Target, a resolvase/invertase-type recombinase catalytic domain-containing protein from Chloroflexota (possibly just one domain of it): MTQQDQTNHVQTQRGRAAIYARVAQEARTQTTQRQTATLIELANEQGYPNEQIIVYEDVGVSARKPLAMRGALSDLLTAITKAEQEPEQERIHSVFVSSTYRLFRDLASGDIASFLHTCAEHNVQIVTLDMIYDLTDPAHTALFRSQWELERQYITAQIKRLNAGKRRKRQARGKSEQEKEQ

Starting binder, a 63-residue minibinder: MSLLDLLKDAFEKNNFDKDEAAFRAERRLKYYKEYKLKHGDDDDDYSDKIKSLEEFIKYLEKQ

Modelled complex:
Amino acid sequence: MTQQDQTNHVQTQRGRAAIYARVAQEARTQTTQRQTATLIELANEQGYPNEQIIVYEDVGVSARKPLAMRGALSDLLTAITKAEQEPEQERIHSVFVSSTYRLFRDLASGDIASFLHTCAEHNVQIVTLDMIYDLTDPAHTALFRSQWELERQYITAQIKRLNAGKRRKRQARGKSEQEKEQ
Amino acid sequence: MSLLDLLKDAFEKNNFDKDEAAFRAERRLKYYKEYKLKHGDDDDDYSDKIKSLEEFIKYLEKQ
């Protein structure tokens, strides 16, 4: 190899990016495709070319299921642990996800702690739309959990709003039907 | 409870640095605006998120 080839090798020693996307309903495949496309663009902006990007998708899988039953997320964890036996450029260095809550919803905090521990052990960072989490830093781990809790509370509040709107629409239809009969 | 209320509560309870919190809020705001522009407004949720983040950034400037 020439000296120029050695310089190019140094520039390509960056590892792989893993994209994780999940939807609970198979009919929402378009939502998963939009998540993946957005996260691929983010990974490209962070310096990962497409050939260094691996996509993990859980379609029709509830975030409430145990980690062992979530196929793509389980595969991602396996790939993280096995990559330590691989050359640096084949190792997963970053996991891209739209939000911290996309990884876990309504699961025991033990799964979250185990996942964060695995990432920290293998020097894997988590990249969301607003932050890069270095999971060897306790402040970043605390922030991850805080953002997860915030998003959980927000989604819960939005579900209450949607249910209240549905009740108002049903009541409005009922009044309209009564007025017609009179 | 509004997203703005939740953002203020999290900021105060965790004693986050205001400049770091503003940076994170601005990045998330950029994502929601770009997503809404690219895919249209699928529901009112993104408009609520955008408004709440804009107000939260103003709140942080006063801290």

The site includes a helical stretch of the target from L143 to R161, a strand-and-loop segment from T128 to Y133, and another helix bearing R34 and T38. All structures and effects on binding here are computed estimates, untested by experiment. Each candidate is compared with the incumbent, the best design so far, and substitutions always refer to the binder.

## Candidate 1: position 3

Problem: The starting binder has no reliable placement on the target, so L3, in helix 1, has no known partners. Does L3→Y hurt predicted binding?

Solution: No, it helps greatly. The binder now docks, with Y3 lying against target L150 and Y154 and hydrogen-bonding to target E151. A ring tipped with a hydroxyl probably suits this hydrophobic patch with a polar edge. This candidate becomes the incumbent.

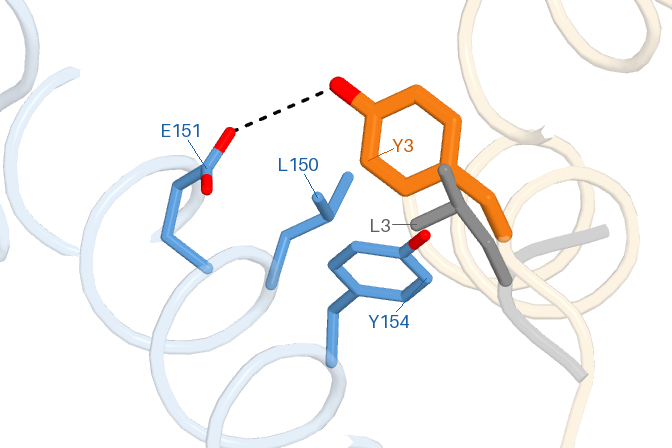
L3→Y beside target L150, E151 and Y154, with the old side chain gray, the new one orange and target residues blue. Each close-up shows one of several predicted models, with close polar atoms joined by dashes; a bond that most other predictions lack is treated as absent in the text.

## Candidate 2: position 45

Problem: Binder D45, in a loop, grazes target Y154 and Q158. Which direction does predicted binding move with D45→T?

Solution: Sharply downward, and the docking becomes uncertain. Such light contacts hardly explain this, though aspartate's charge or its influence on loop shape may matter. D45 stays.

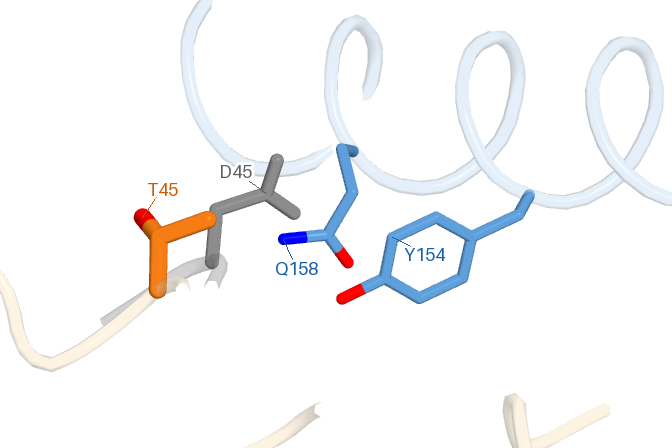
D45→T, laid onto the earlier pose, near target Y154 and Q158.

## Candidate 3: position 10

Problem: A10, in helix 1, just brushes target S146 and L150. How does A10→Y affect the computed favourability of binding?

Solution: It drops steeply, leaving no dependable complex. Alanine probably lets the two helices approach more closely than a tyrosine ring allows. The incumbent stands.

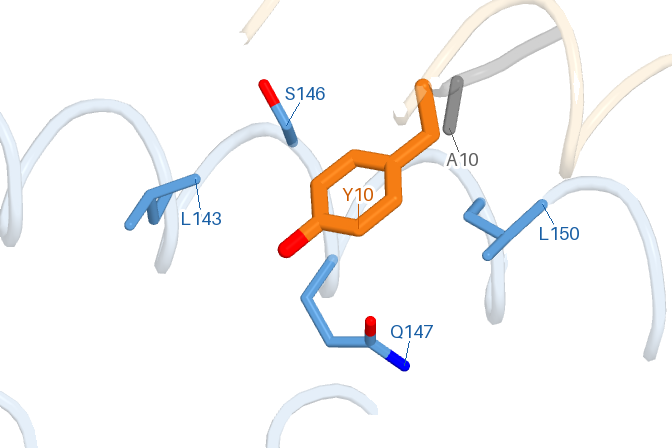
A10→Y with target L143, S146, Q147 and L150.

## Candidate 4: positions 6 and 35

Problem: L6, in helix 1, nestles against target L150, Q153 and Y154, while Y35, in helix 2, rests on target R34. Should we worry about L6→F with Y35→M?

Solution: Yes, binding is predicted to worsen greatly, with no settled placement. One substitution adds a ring and the other removes one, and this candidate cannot apportion the blame. Neither is kept.

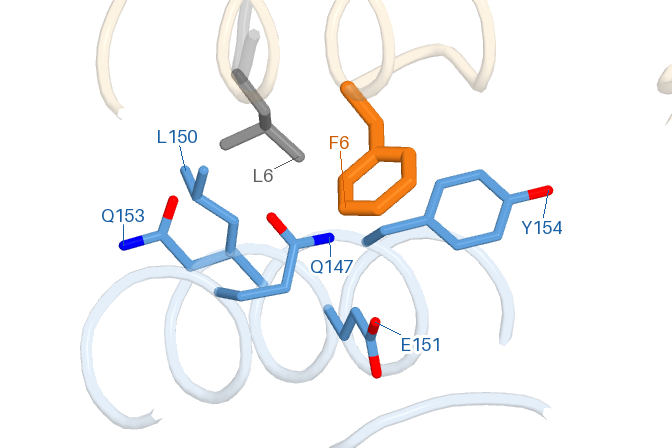
L6→F among target L150, E151, Q153 and Y154.

## Candidate 5: positions 3 and 31

Problem: Y3 meets target L150, Y154 and E151, and Y31, in helix 2, leans on target L129. Does Y3→I with Y31→L hurt predicted binding?

Solution: Yes, badly, and the model cannot place the binder with assurance. Both sites lose a ring and a hydroxyl. Position 3 returns to the aliphatic chemistry of the undocked start, which might suffice, but neither effect is isolated. Both tyrosines stay.

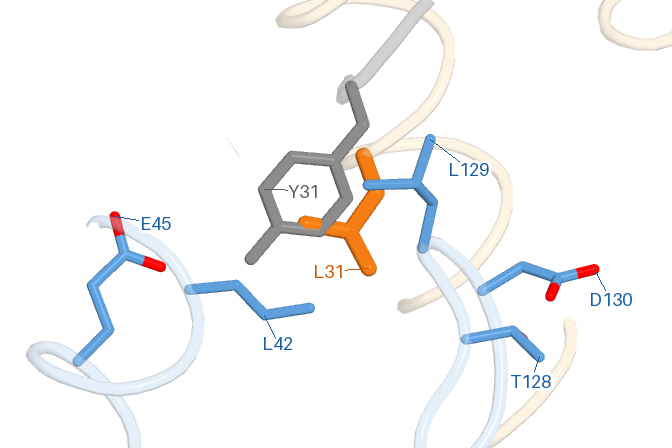
Y31→L near target L42, T128, L129 and D130.

## Candidate 6: position 15

Problem: N15, in the loop after helix 1, has no lasting contact with the target. Which way does predicted binding move with N15→L?

Solution: Far downward, without a trustworthy pose. The contacts offer no explanation. Asparagine readily adopts turn conformations that leucine disfavours, so loop shape may be responsible. N15 is retained.

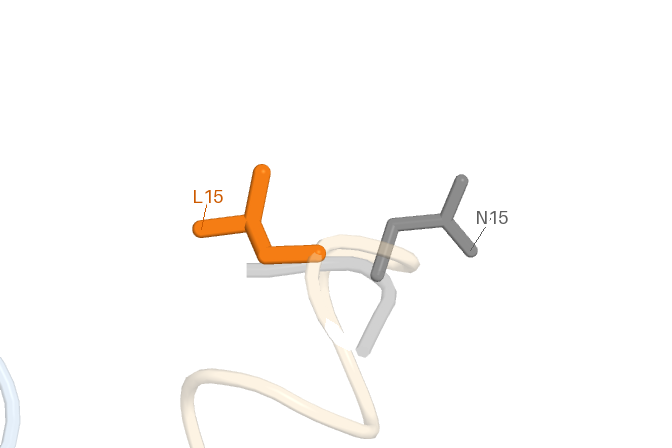
N15→L, laid onto the earlier pose, with no target residue close enough to draw.

## Candidate 7: position 16

Problem: F16, in the same loop, sits against target L143 and S146. How does F16→L affect the computed favourability of binding?

Solution: It falls a long way, and the docking is no longer credible. Leucine is still hydrophobic, but probably lacks the reach and flat face needed to cover this patch. The incumbent holds.

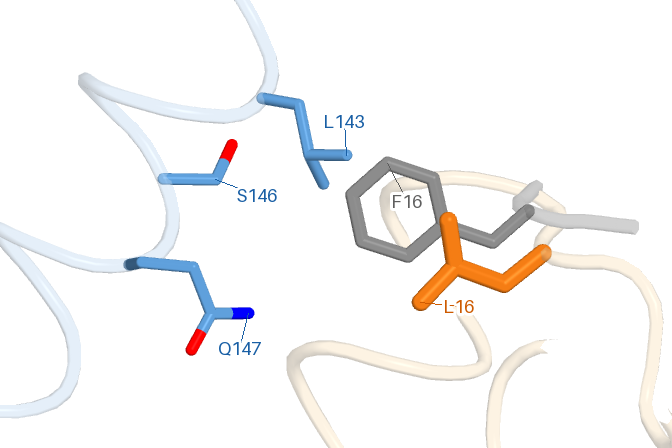
F16→L facing target L143, S146 and Q147.

## Candidate 8: positions 13 and 16

Problem: K13, in helix 1, has no regular target partner, while F16 touches target L143 and S146. Is K13→E with F16→W cause for concern?

Solution: No, the pair is predicted to enhance binding. W16 keeps both contacts, reaches target Q147 and hydrogen-bonds to S146, while E13 remains unengaged. Elsewhere, binder N14 meets target S146, and binder R28 gains a salt bridge to target E151. Tryptophan's larger ring and NH donor offer a plausible reason, although the two substitutions are not separated. Both enter the new incumbent.

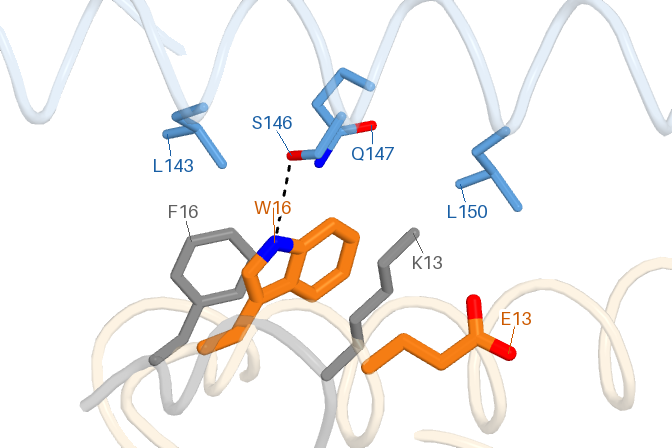
F16→W and K13→E, with target L143, S146, Q147 and L150.

## Candidate 9: position 6

Problem: L6 still lies against target L150, Q153 and Y154. Does L6→F alone hurt predicted binding?

Solution: Yes, severely, and no convincing complex emerges. This substitution needs no help from Y35→M to do damage. The space probably fits a branched leucine better than a longer, rigid ring. L6 stays.

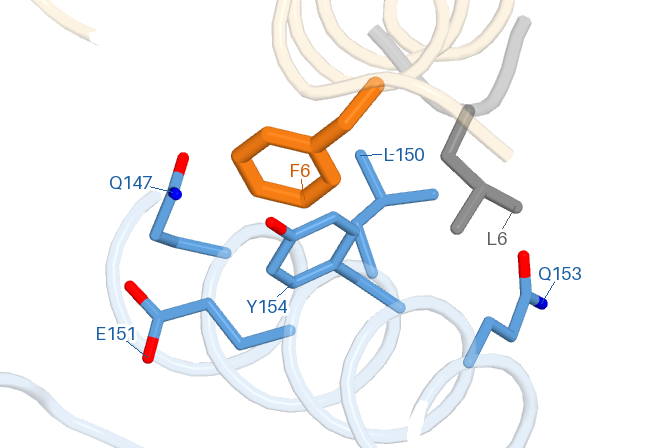
L6→F beside target L150, Q153 and Y154.

## Candidate 10: positions 10 and 28

Problem: A10 now has no consistent target contact. Binder R28, in helix 2, lies against target D130 and forms salt bridges with it and E151. Where does predicted binding go with A10→Y and R28→F?

Solution: Steeply downward, with the placement in doubt. Phenylalanine cannot pair with the acids, but A10→Y has already been harmful alone, so the share due to R28→F is unclear. Both are discarded.

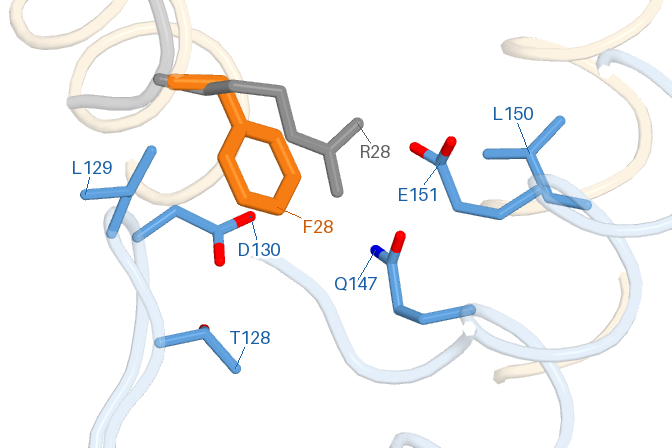
R28→F, laid onto the earlier pose, near target D130, Q147 and E151.

## Candidate 11: position 45

Problem: In this incumbent, binder D45 makes no persistent contact with the target. How does D45→I affect the computed favourability of binding?

Solution: It goes down markedly, and the pose becomes unreliable. Direct contacts do not account for this. Isoleucine and threonine are both uncharged and branched near the backbone, and either trait might unsettle the loop. D45 remains.

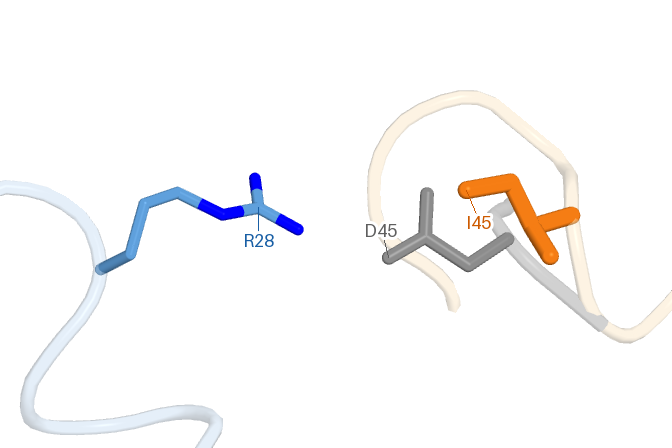
D45→I, laid onto the earlier pose, near the target's R28.

## Candidate 12: position 28

Problem: Binder R28 pairs with target D130 and E151. Should we worry about R28→F on its own?

Solution: Yes, predicted binding is far poorer, with no well-defined docking. The likely cost is losing the salt bridges and setting a nonpolar ring beside acidic groups. The arginine stays.

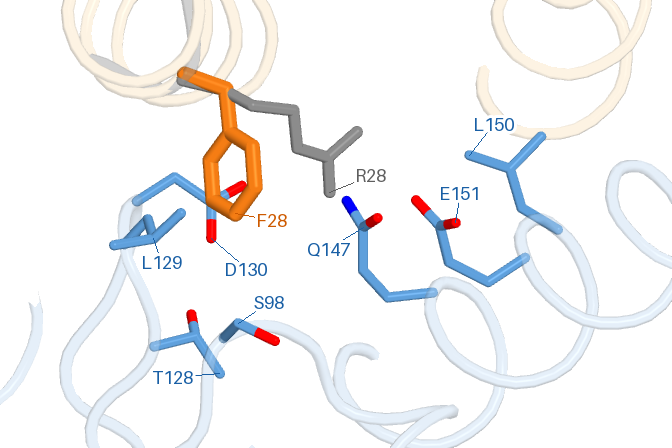
R28→F, laid onto the earlier pose, with target L129, D130 and E151.

## Candidate 13: positions 2 and 6

Problem: S2, near the binder's N-terminus, has no stable target contact, while L6 touches target L150, Q153 and Y154. Does S2→T with L6→F hurt predicted binding?

Solution: Yes, heavily, and the binder finds no firm placement. L6→F could explain the whole loss. S2→T does not rescue it, and its own effect is unknown. Neither carries forward.

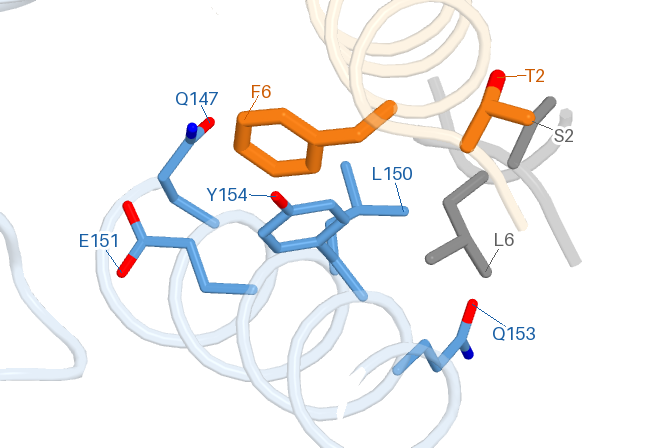
L6→F and S2→T, with target L150, Q153 and Y154.

## Candidate 14: positions 6 and 20

Problem: E20, in helix 2, does not steadily engage the target, whereas L6 meets target L150, Q153 and Y154. Which direction does predicted binding take with L6→F and E20→F?

Solution: Strongly downward, with no assured pose. Since L6→F is damaging alone, this says little about E20→F. The incumbent is unchanged.

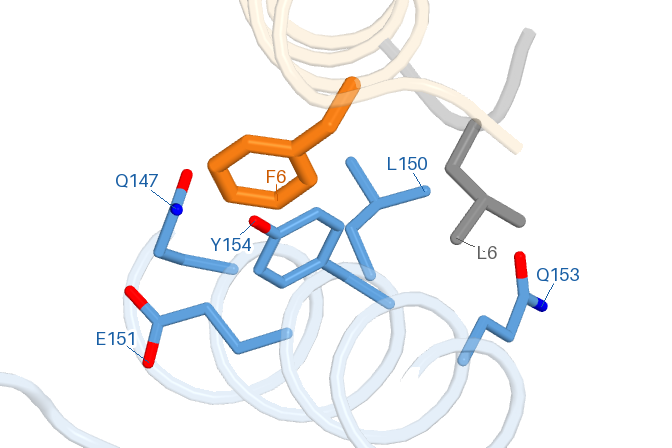
L6→F near target Q147, L150, Q153 and Y154.

## Candidate 15: position 15

Problem: N15, now next to W16, still lacks a regular target partner. How does N15→L affect the computed favourability of binding in this setting?

Solution: It plunges, and the docking is again uncertain. Contacts still give no reason, but the repeat fits a role in shaping the loop that presents W16. N15 stays.

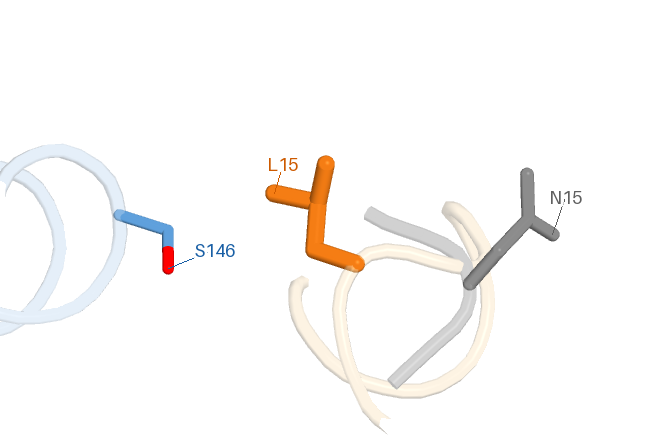
N15→L, laid onto the earlier pose, near target S146.

## Candidate 16: position 10

Problem: A10 makes no sustained contact with the target in the incumbent. Is A10→Y alone a worry here?

Solution: Yes, binding is predicted to suffer greatly, leaving no reliable arrangement. As in candidate 3, crowding is a reasonable inference: a residue without contacts need not have room to grow. A10 is kept.

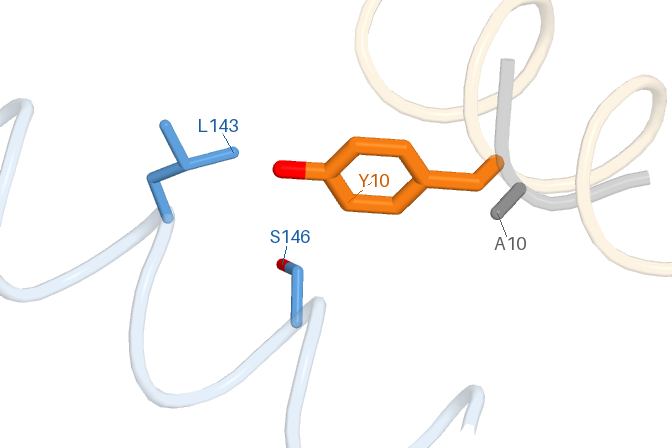
A10→Y beside target L143 and S146.

## Candidate 17: position 20

Problem: E20 still has no consistent partner on the target. Does E20→F alone hurt predicted binding?

Solution: No, it helps. F20 settles against target M131 and L143, probably covering hydrophobic surface that glutamate suits poorly. Binder R24 leaves L143, gaining a salt bridge to target D130 and hydrogen bonds to target Y133 and Q147. Target E151 loses its hydrogen bond to binder Y3 and its salt bridge to binder K49, yet the balance is favourable. In candidate 14, L6→F apparently masked this benefit. F20 joins the incumbent.

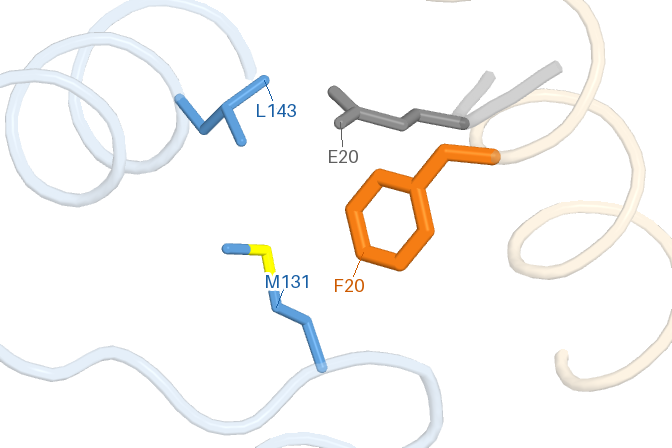
E20→F with target M131 and L143.

## Candidate 18: position 35

Problem: Y35 rests against target R34. Which way does predicted binding move with Y35→M alone?

Solution: Far downward, and the complex becomes doubtful. An aromatic face can stack with arginine, an interaction that flexible methionine probably cannot replace. Y35 stays.

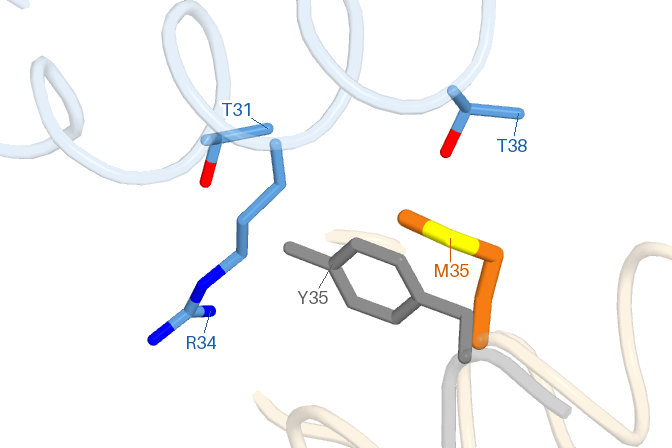
Y35→M near target T31, R34 and T38.

## What this target wants

The best design overall is candidate 17, carrying L3→Y, K13→E, F16→W and E20→F. It has a confidently modelled interface and is predicted to bind far better than the start.

Final binder: MSYLDLLKDAFEENNWDKDFAAFRAERRLKYYKEYKLKHGDDDDDYSDKIKSLEEFIKYLEKQ

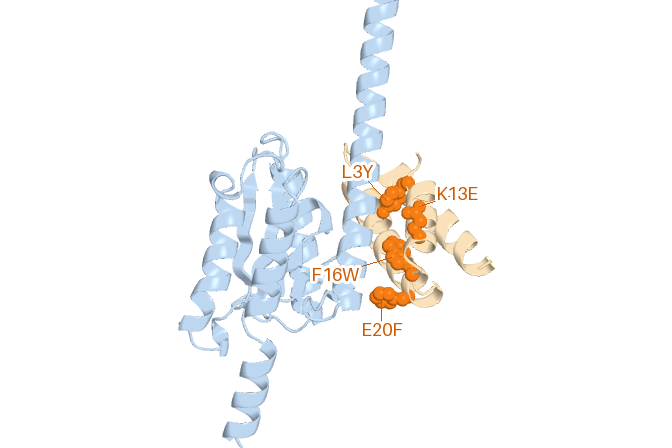
The whole final complex, with the target pale blue, the binder pale orange and side chains that differ from the start as orange spheres.

The predictions favor hydrophobic side chains of well-matched size along the target's L143 to Y154 stretch. Binder Y3 covers L150 and Y154, apparently useful even without its hydrogen bond. Leucine suits position 6 and small alanine suits position 10. Position 16 favors a large aromatic, with tryptophan also hydrogen-bonding to target S146, and phenylalanine at 20 covers target M131 and L143.

Around the acidic target residues D130 and E151, the models favor arginine. Binder R28 bridges to both, while R24 and R27, never substituted, also engage D130. Further along helix 2, Y31 meets target T38 and L129, and Y35 supplies a ring for target R34.

The predictions also favor keeping binder N15, which may shape its loop, and D45, which hydrogen-bonds to target Q158 in the final model. They argue against bulky rings at 6 or 10, a nonpolar ring at 28, giving up the aromatic at 16 or 35, and assuming that a residue with no target contact is free to change.